Side-chain changes in a minibinder against the transcriptional repressor NrdR

The binder covered a mostly helical surface near the C-terminal end of NrdR, together with parts of the neighbouring loops. It was a helical minibinder of 75 residues and met the target mainly through its second and third helices. All structures and binding effects here came from a structure prediction model and are presumably sensible guesses, but none was measured.

Target sequence: MECPNCHKNASRVIDSRPSDENRAIRRRRECENCGFRFTTFERVERSPLLVIKNDGTREAFNRDKILHGVMMAAQKRPISSEQLDTLVDHVENEIRKQGLNEISSKDIGNLVMKELANLDDVAYIRFASIYRQFKDVSGFMEAMEDMMAKHDKE

Starting binder: MKELRREAKEILKKAKSMEEFLEELRKLLERLIEEAESEKEQQEIYEVVADFIFEIIEEMKKQGINFKEFKKMLQ

Predicted starting complex, target first:
Amino acid sequence: MECPNCHKNASRVIDSRPSDENRAIRRRRECENCGFRFTTFERVERSPLLVIKNDGTREAFNRDKILHGVMMAAQKRPISSEQLDTLVDHVENEIRKQGLNEISSKDIGNLVMKELANLDDVAYIRFASIYRQFKDVSGFMEAMEDMMAKHDKE
Amino acid sequence: MKELRREAKEILKKAKSMEEFLEELRKLLERLIEEAESEKEQQEIYEVVADFIFEIIEEMKKQGINFKEFKKMLQ
């Protein structure tokens, strides 16, 4: 591995330990040319995943875009950032278990809604409305009517 | 979109029941979605209506009241 100080490919590993809850290997390295010590982390390489947008364009899967979307839907809800991080992790894991190289943004939205429905009804409906998961006005209003009726104590 | 919220508030004030409120709101939404010039505008309309309904639900939950009682608070 190239030394960050002298740029020679002459380093050796002097220590290796599990890190990041066993998801990485932390290695201490020493350059055999200049003696500089540095740390590297080894992680499993994730396969590239493309998201097919509604307009047919493709972009790289970006976990943070999903997280931002659920944070917007969960504004002023009693939902912690940790719960939202966990939700997004579950969505990403479910996508990758399918072994797909591509997934539609609509299918991602459906997975997010499945998780949100178990977490908070209001966040679920806000996410669906923001990301156009309803086919028409009737479907939207049916969801809203169900929400209103659920919370009406009379 | 301030106009949409204003119309929704007027529907809320005039409605005598939750059913009447939701039916009149549905009519407003159908008209606005049909008149919308783009998918982006439709998205914004849905978002505004959803936010309005969520505000009502949140206040009902916060106060521990039903829709009928909520309407009395607005008077």
């Amino acid at each position: 591995m190239e030394c960050p100080n002298c740029h020679k490919n002459a380093s050796r590993v002097i220590d290796s330990r599990p890190s990041d809850e066993n998801r990485a290997i932390r290695r201490r390295r020493e350059c055999e040319n200049c003696g500089f010590r540095f740390t590297t982390f080894e992680r499993v390489e994730r396969s590239p995943l493309l998201v097919i947008k509604n307009d047919g364009t493709r972009e790289a899967f970006n976990r943070d875009k999903i997280l931002h979307g659920v944070m917007m839907a969960a504004q002023k809800r009693p939902i912690s950032s940790e719960q939202l991080d966990t939700l997004v992790d579950h969505v990403e894991n479910e996508i990758r278990k399918q072994g797909l190289n591509e997934i539609s943004s609509k299918d991602i939205g459906n997975l997010v809604m499945k998780e949100l429905a178990n977490l908070d009804d209001v966040a679920y409906i806000r996410f669906a409305s923001i990301y156009r998961q309803f086919k028409d006005v009737s479907g939207f209003m049916e969801a809203m009517e169900d929400m209103m009726a659920k919370h009406d104590k009379e | 979109m301030k106009e949409l919220r204003r119309e929704a508030k007027e529907i809320l004030k005039k409605a005598k029941s939750m059913e009447e409120f939701l039916e009149e709101l549905r009519k407003l939404l159908e008209r606005l979605i049909e008149e919308a010039e783009s998918e982006k505008e439709q998205q914004e309309i849905y978002e505004v209506v959803a936010d309005f309904i969520f505000e009502i639900i949140e206040e009902m939950k916060k106060q521990g009241i039903n829709f009928k009682e909520f309407k009395k608070m607005l008077q």

At each step a script made one or more changes to the parent, meaning the best design up to that point. Changes were always in the binder, and every residue numbered above 75 belongs to the target.

Step 1 was F54I, in helix 3, and predicted affinity increased greatly. The phenylalanine had rested against target V122, I125 and M144, whereas isoleucine kept the first two and touched R126 in place of M144. Binder L25, E58 and M60 also gained contacts, suggesting that the smaller, branched side chain let the helices settle better against the target. This design became the parent.

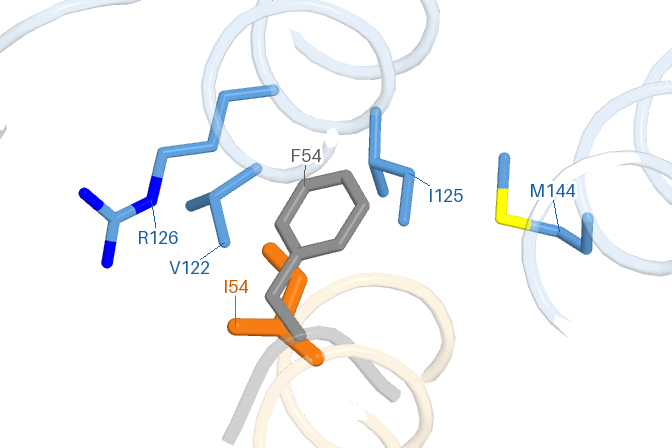
F54I with target V122, I125, R126 and M144, showing the old side chain in gray, the new one in orange and target residues in blue. Dashes in these pictures mark polar contacts in a single prediction; a bond that most other predictions lack is treated as absent in the text.

In step 2, Y46F decreased predicted affinity and was dropped. The tyrosine in helix 3 lay against target R132, F134, V137 and F140 and hydrogen-bonded to the V137 backbone. Phenylalanine sat against D136, V137 and F140 but had no hydroxyl for that bond, and binder Q43 lost its bond to the target S129 backbone. This parent may have relied on those polar links.

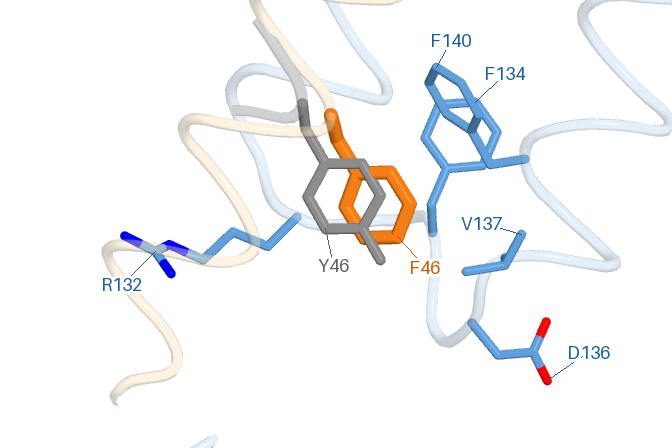
Y46F with target R132, F134, D136, V137 and F140.

Step 3 tried I57V in helix 3. Predicted affinity decreased, so the parent stayed. Valine reached the same target residues as isoleucine, M147, M148 and H151, but the contacts that binder L25, E58 and M60 had gained in step 1 disappeared. The cost may have come from a shift in the wider fit.

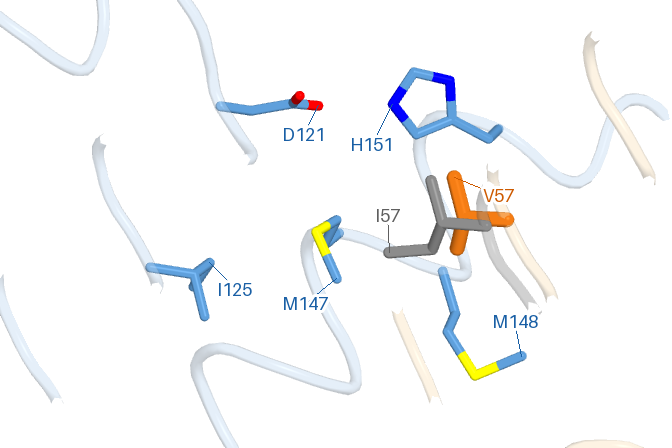
I57V near target M147, M148 and H151.

With L29K in step 4, predicted affinity decreased sharply and the change was discarded. The leucine in helix 2 had nestled among target V137, F140 and M141. The variant could not be placed reliably on the target, so its contacts were unknown. Burying a charged amine in such a nonpolar patch is costly, which was the likely cause.

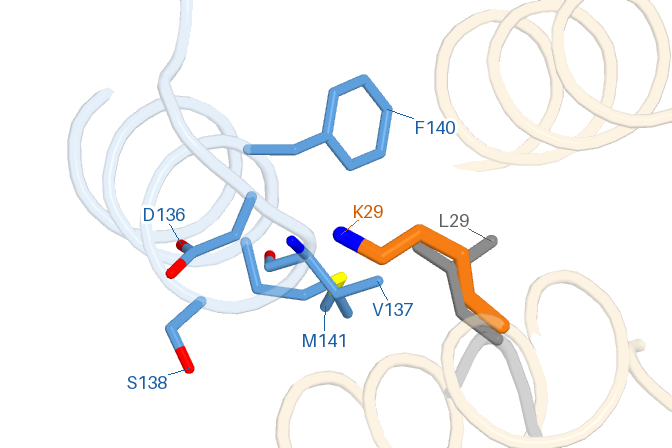
L29K, with the variant overlaid on the parent's pose, beside target V137, F140 and M141.

Step 5, A50L, decreased predicted affinity and was not kept. Alanine in helix 3 touched only target F140, while leucine also reached I125, R126 and M144. However, binder F21, L25 and Q43 lost contacts elsewhere. The extra bulk probably wedged the surfaces apart, so more local contact did not mean a better interface.

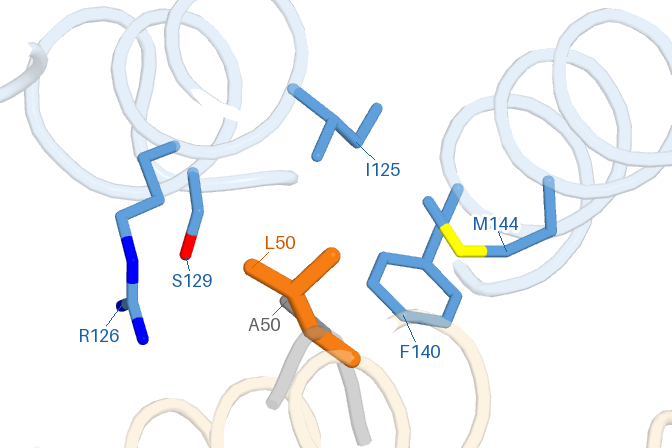
A50L among target I125, R126, F140 and M144.

Step 6 introduced I53H, and predicted affinity decreased by a wide margin. Histidine met target M144 and M148, as the isoleucine in helix 3 had, but binder L22, L25 and Q43 gave up contacts. A flat, polar ring seemed to fit these methionines less well than an aliphatic side chain. Isoleucine stayed.

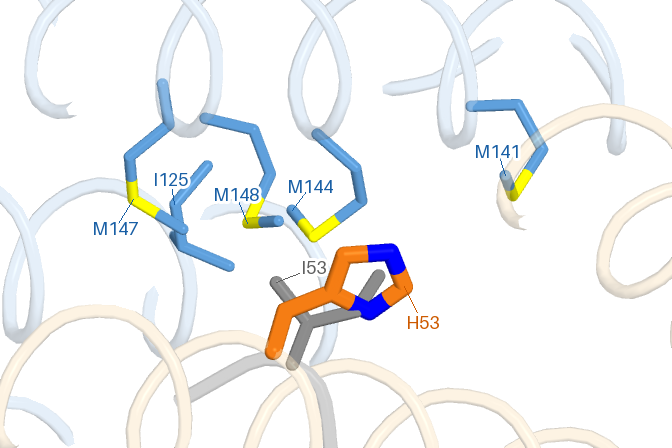
I53H beside target M144, M147 and M148.

Step 7 was K61E, which increased predicted affinity. The lysine in helix 3 had formed a salt bridge with target D121 and touched H151, but it also sat close to the positive R77. Glutamate paired with R77 and hydrogen-bonded to H151. Turning repulsion into attraction was the likeliest benefit, though other contacts moved too: binder Q43 and Y46 gained bonds to the backbone of target F134 and D136, while F21 and L25 lost contacts and E39 lost its salt bridge to R132. K61E joined F54I in the parent.

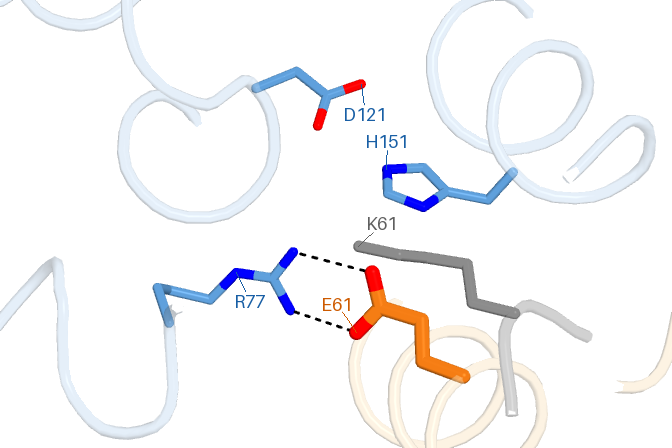
K61E with target R77, D121 and H151.

Step 8 combined K40E+I57V, and predicted affinity increased. Position 40 in helix 3 only grazed target R132 as either residue, and V57 kept the contacts with M147, M148 and H151. Binder F21 regained target M148 and I54 reached M147, while E61 lost its hydrogen bond to H151. A negative charge near R132 may have helped, or valine may have suited this parent better than the one in step 3. Neither change was tried alone on this parent, so neither could be credited. Both were carried forward.

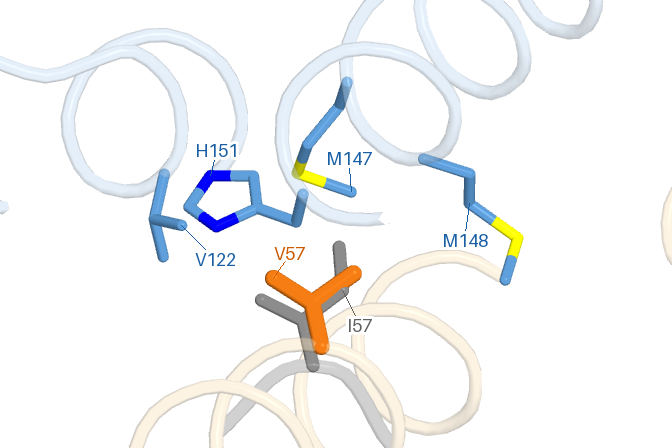
I57V with target V122, M147, M148 and H151.

Step 9 repeated Y46F on the new parent, and predicted affinity was about the same. Phenylalanine preserved the ring contacts with target F134, D136, V137 and F140 but lost the hydrogen bonds to the D136 and V137 backbone. The hydroxyl apparently mattered less than in step 2, for reasons the contacts did not reveal. The parent kept tyrosine.

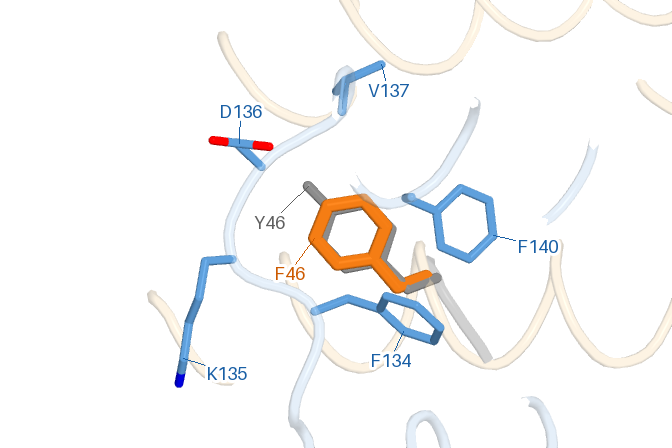
Y46F against target F134, D136, V137 and F140.

E47Q, in step 10, left predicted affinity essentially unchanged and was not adopted. The glutamate in helix 3 leaned on target S129, and glutamine only brushed it. The charge formed no salt bridge with the target in this parent, so there was presumably little to lose.

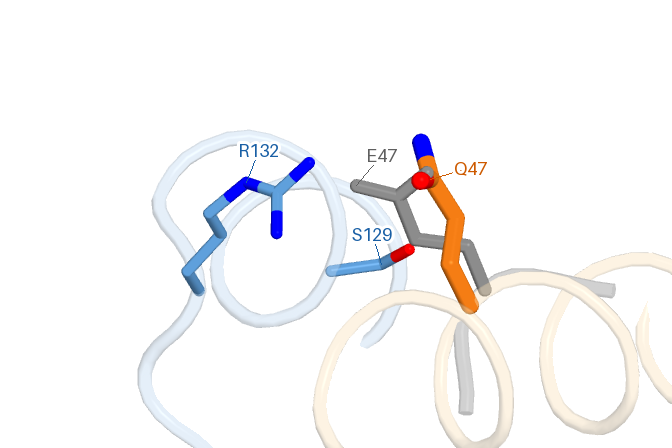
E47Q near target S129 and R132.

In step 11, E58D brought a decrease in predicted affinity and was set aside. Either acid at this helix 3 position formed salt bridges with target R77 and R126, but with aspartate, binder V57 lost contact with M148. Aspartate is one methylene shorter, and reaching both arginines with it may have strained the nearby packing.

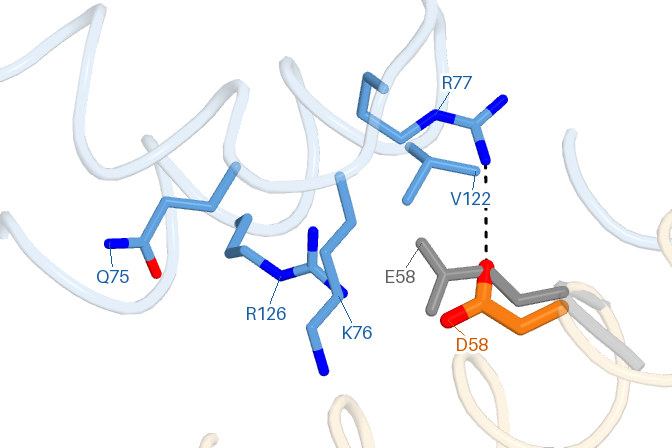
E58D with target R77, V122 and R126.

Step 12 tried I53Y, and predicted affinity decreased. Tyrosine kept target M144 and M148, added M147 and hydrogen-bonded to the M144 backbone. Binder M60 also reached M148, but F21 and L22 lost that methionine and I54 lost M147. As with histidine, a ring here appeared to disturb its neighbours' packing, and the parent was retained.

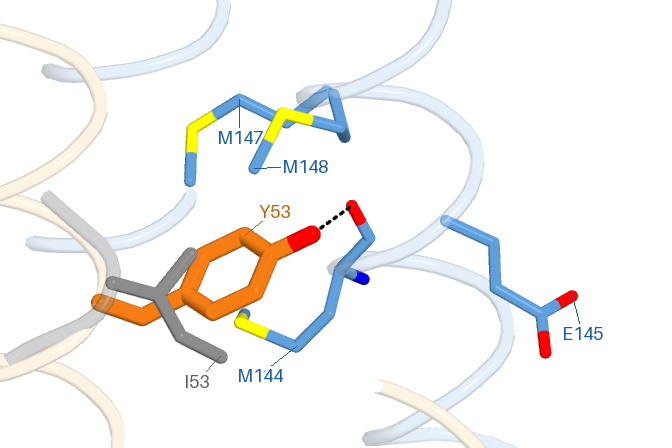
I53Y beside target M144, E145, M147 and M148.

For V49A+I53Y in step 13, the decrease in predicted affinity was large, and both changes were dropped. Tyrosine made the same contacts as in step 12, and alanine in helix 3 still touched target F140 as valine had. Binder F21 lost M148, L29 lost M141, and Q43 lost its bond to the F134 backbone. The pair fared worse than I53Y alone, suggesting that valine's bulk supported the interface, at least alongside the tyrosine.

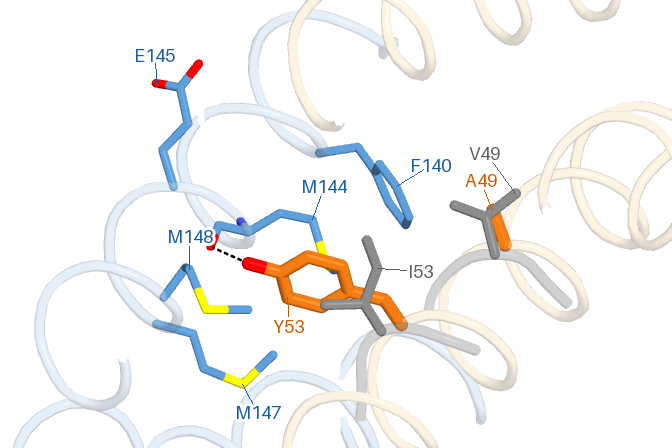
V49A+I53Y with target F140, M144, M147 and M148.

Step 14 was E30N, and predicted affinity held steady. Both side chains lay against target V137 from helix 2, a contact that presumably needed no charge. A new salt bridge between binder E47 and target R132 brought no evident gain, and the parent stayed.

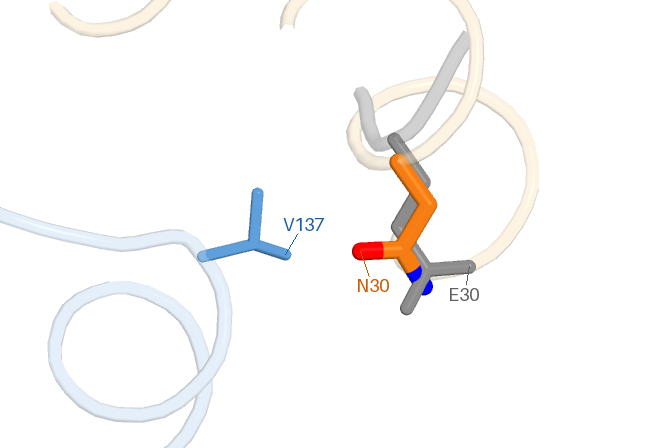
E30N next to target V137.

M18R in step 15 made no appreciable difference to predicted affinity and was not kept. The methionine in helix 2 touched target M148 and D152. Arginine kept both, reached A149 and formed a salt bridge with D152. Ion pairs at the edge of an interface compete with water, which may explain why this one added so little.

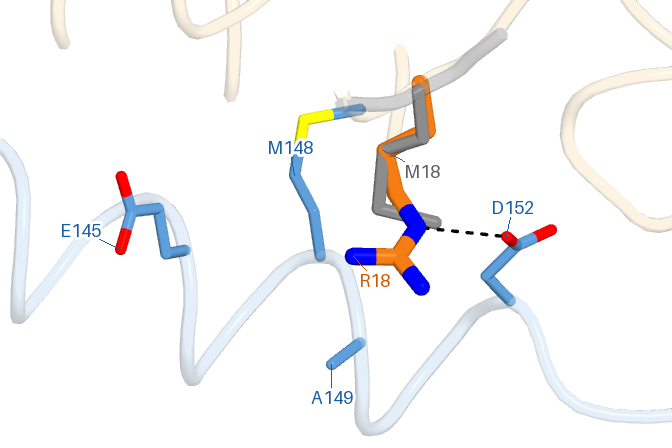
M18R with target E145, M148, A149 and D152.

Step 16 paired Y46F+E47Q, and predicted affinity stayed level. As in the separate steps, F46 kept the ring contacts without the bonds to the target D136 and V137 backbone, and Q47 drew back to the fringe of S129. Two individually neutral changes remained neutral together, and neither was taken up.

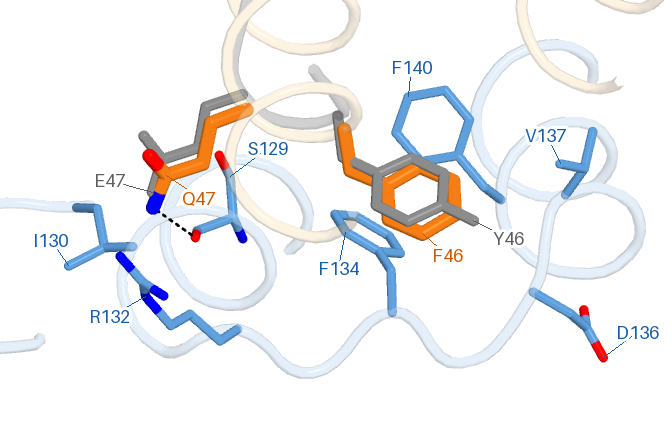
Y46F+E47Q with target S129, F134, D136, V137 and F140.

With Q43K in step 17, predicted affinity decreased. The glutamine in helix 3 lay against target R132 and hydrogen-bonded to the F134 backbone. Lysine stayed beside R132 without that bond, and binder Y46 lost its bond to the D136 backbone as well. A looser hold on this loop and a positive charge next to an arginine were both plausible causes. Glutamine was kept.

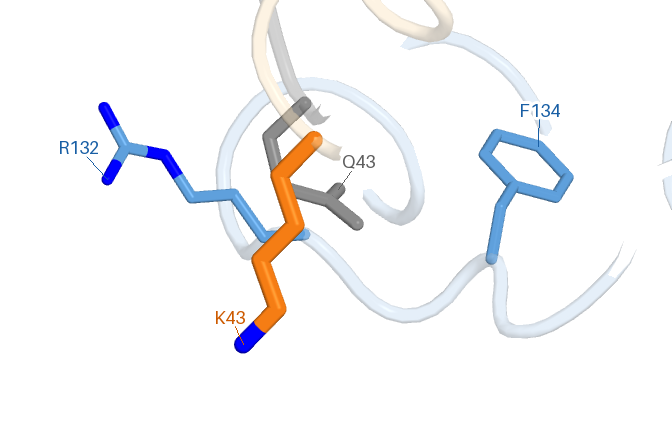
Q43K beside target R132 and F134.

Step 18, M18N+E47L, left predicted affinity about where it was. Asparagine still touched target M148 and now hydrogen-bonded to D152, while leucine took over glutamate's contact with S129. Binder M60 gained M148 as I53 lost it. The result agreed with the tolerance seen earlier at both positions, and the parent was not replaced.

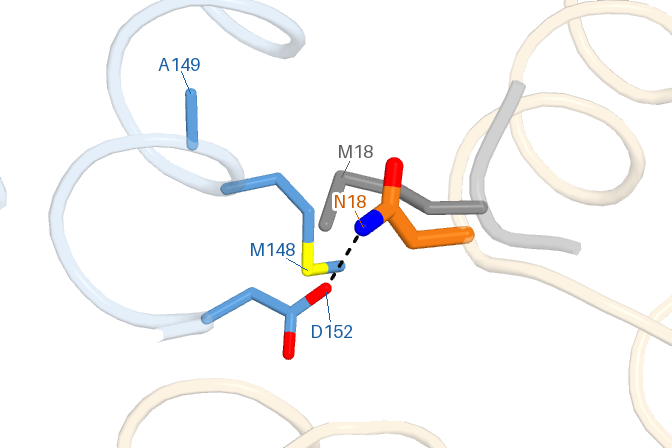
M18N with target M148, A149 and D152.

The best design overall was the one from step 8, carrying K40E+F54I+I57V+K61E. Its predicted affinity was far higher than that of the starting binder, and its interface was modelled with confidence.

Final binder: MKELRREAKEILKKAKSMEEFLEELRKLLERLIEEAESEEEQQEIYEVVADFIIEIVEEMEKQGINFKEFKKMLQ

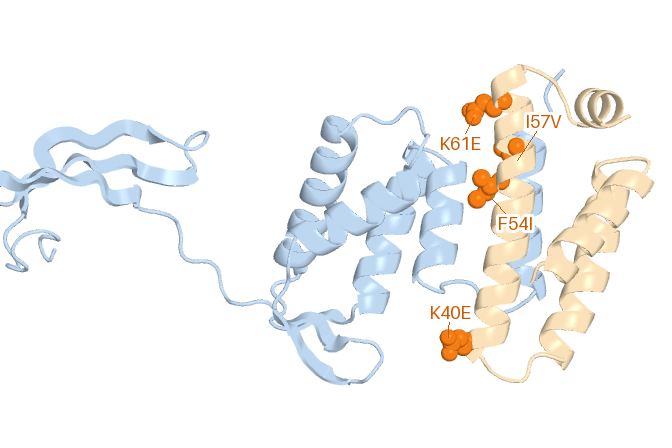
The whole final complex, with NrdR in pale blue, the binder in pale orange and the side chains of K40E, F54I, I57V and K61E as orange spheres.

Against this surface of NrdR, the predictions favored a nonpolar core with closely fitted side chains. Binder L29, V49 and A50 covered target F140 and its surroundings, while L22, I53, I54 and V57 covered the methionines from M141 to M148 and the adjacent V122 and I125. Leucine was preferred to lysine at 29, alanine to leucine at 50, and isoleucine to every ring tried at 53 and 54. Valine looked safer than alanine at 49, whereas valine at 57 came out ahead only together with K40E in a parent carrying K61E.

Around that core, the predictions favored glutamate at binder position 61 facing target R77, glutamate at 58 spanning R77 and R126, and glutamine at 43 bonding to the loop backbone. An aromatic ring at 46 covered the same loop, with tyrosine the safer choice because phenylalanine at best matched it. Positions 18, 30 and 47 tolerated the replacements tried without gaining from them. The predictions argued against burying a charge in the core, adding bulk at 50 or 53, shortening the acid at 58, and placing lysine close to the target's arginines.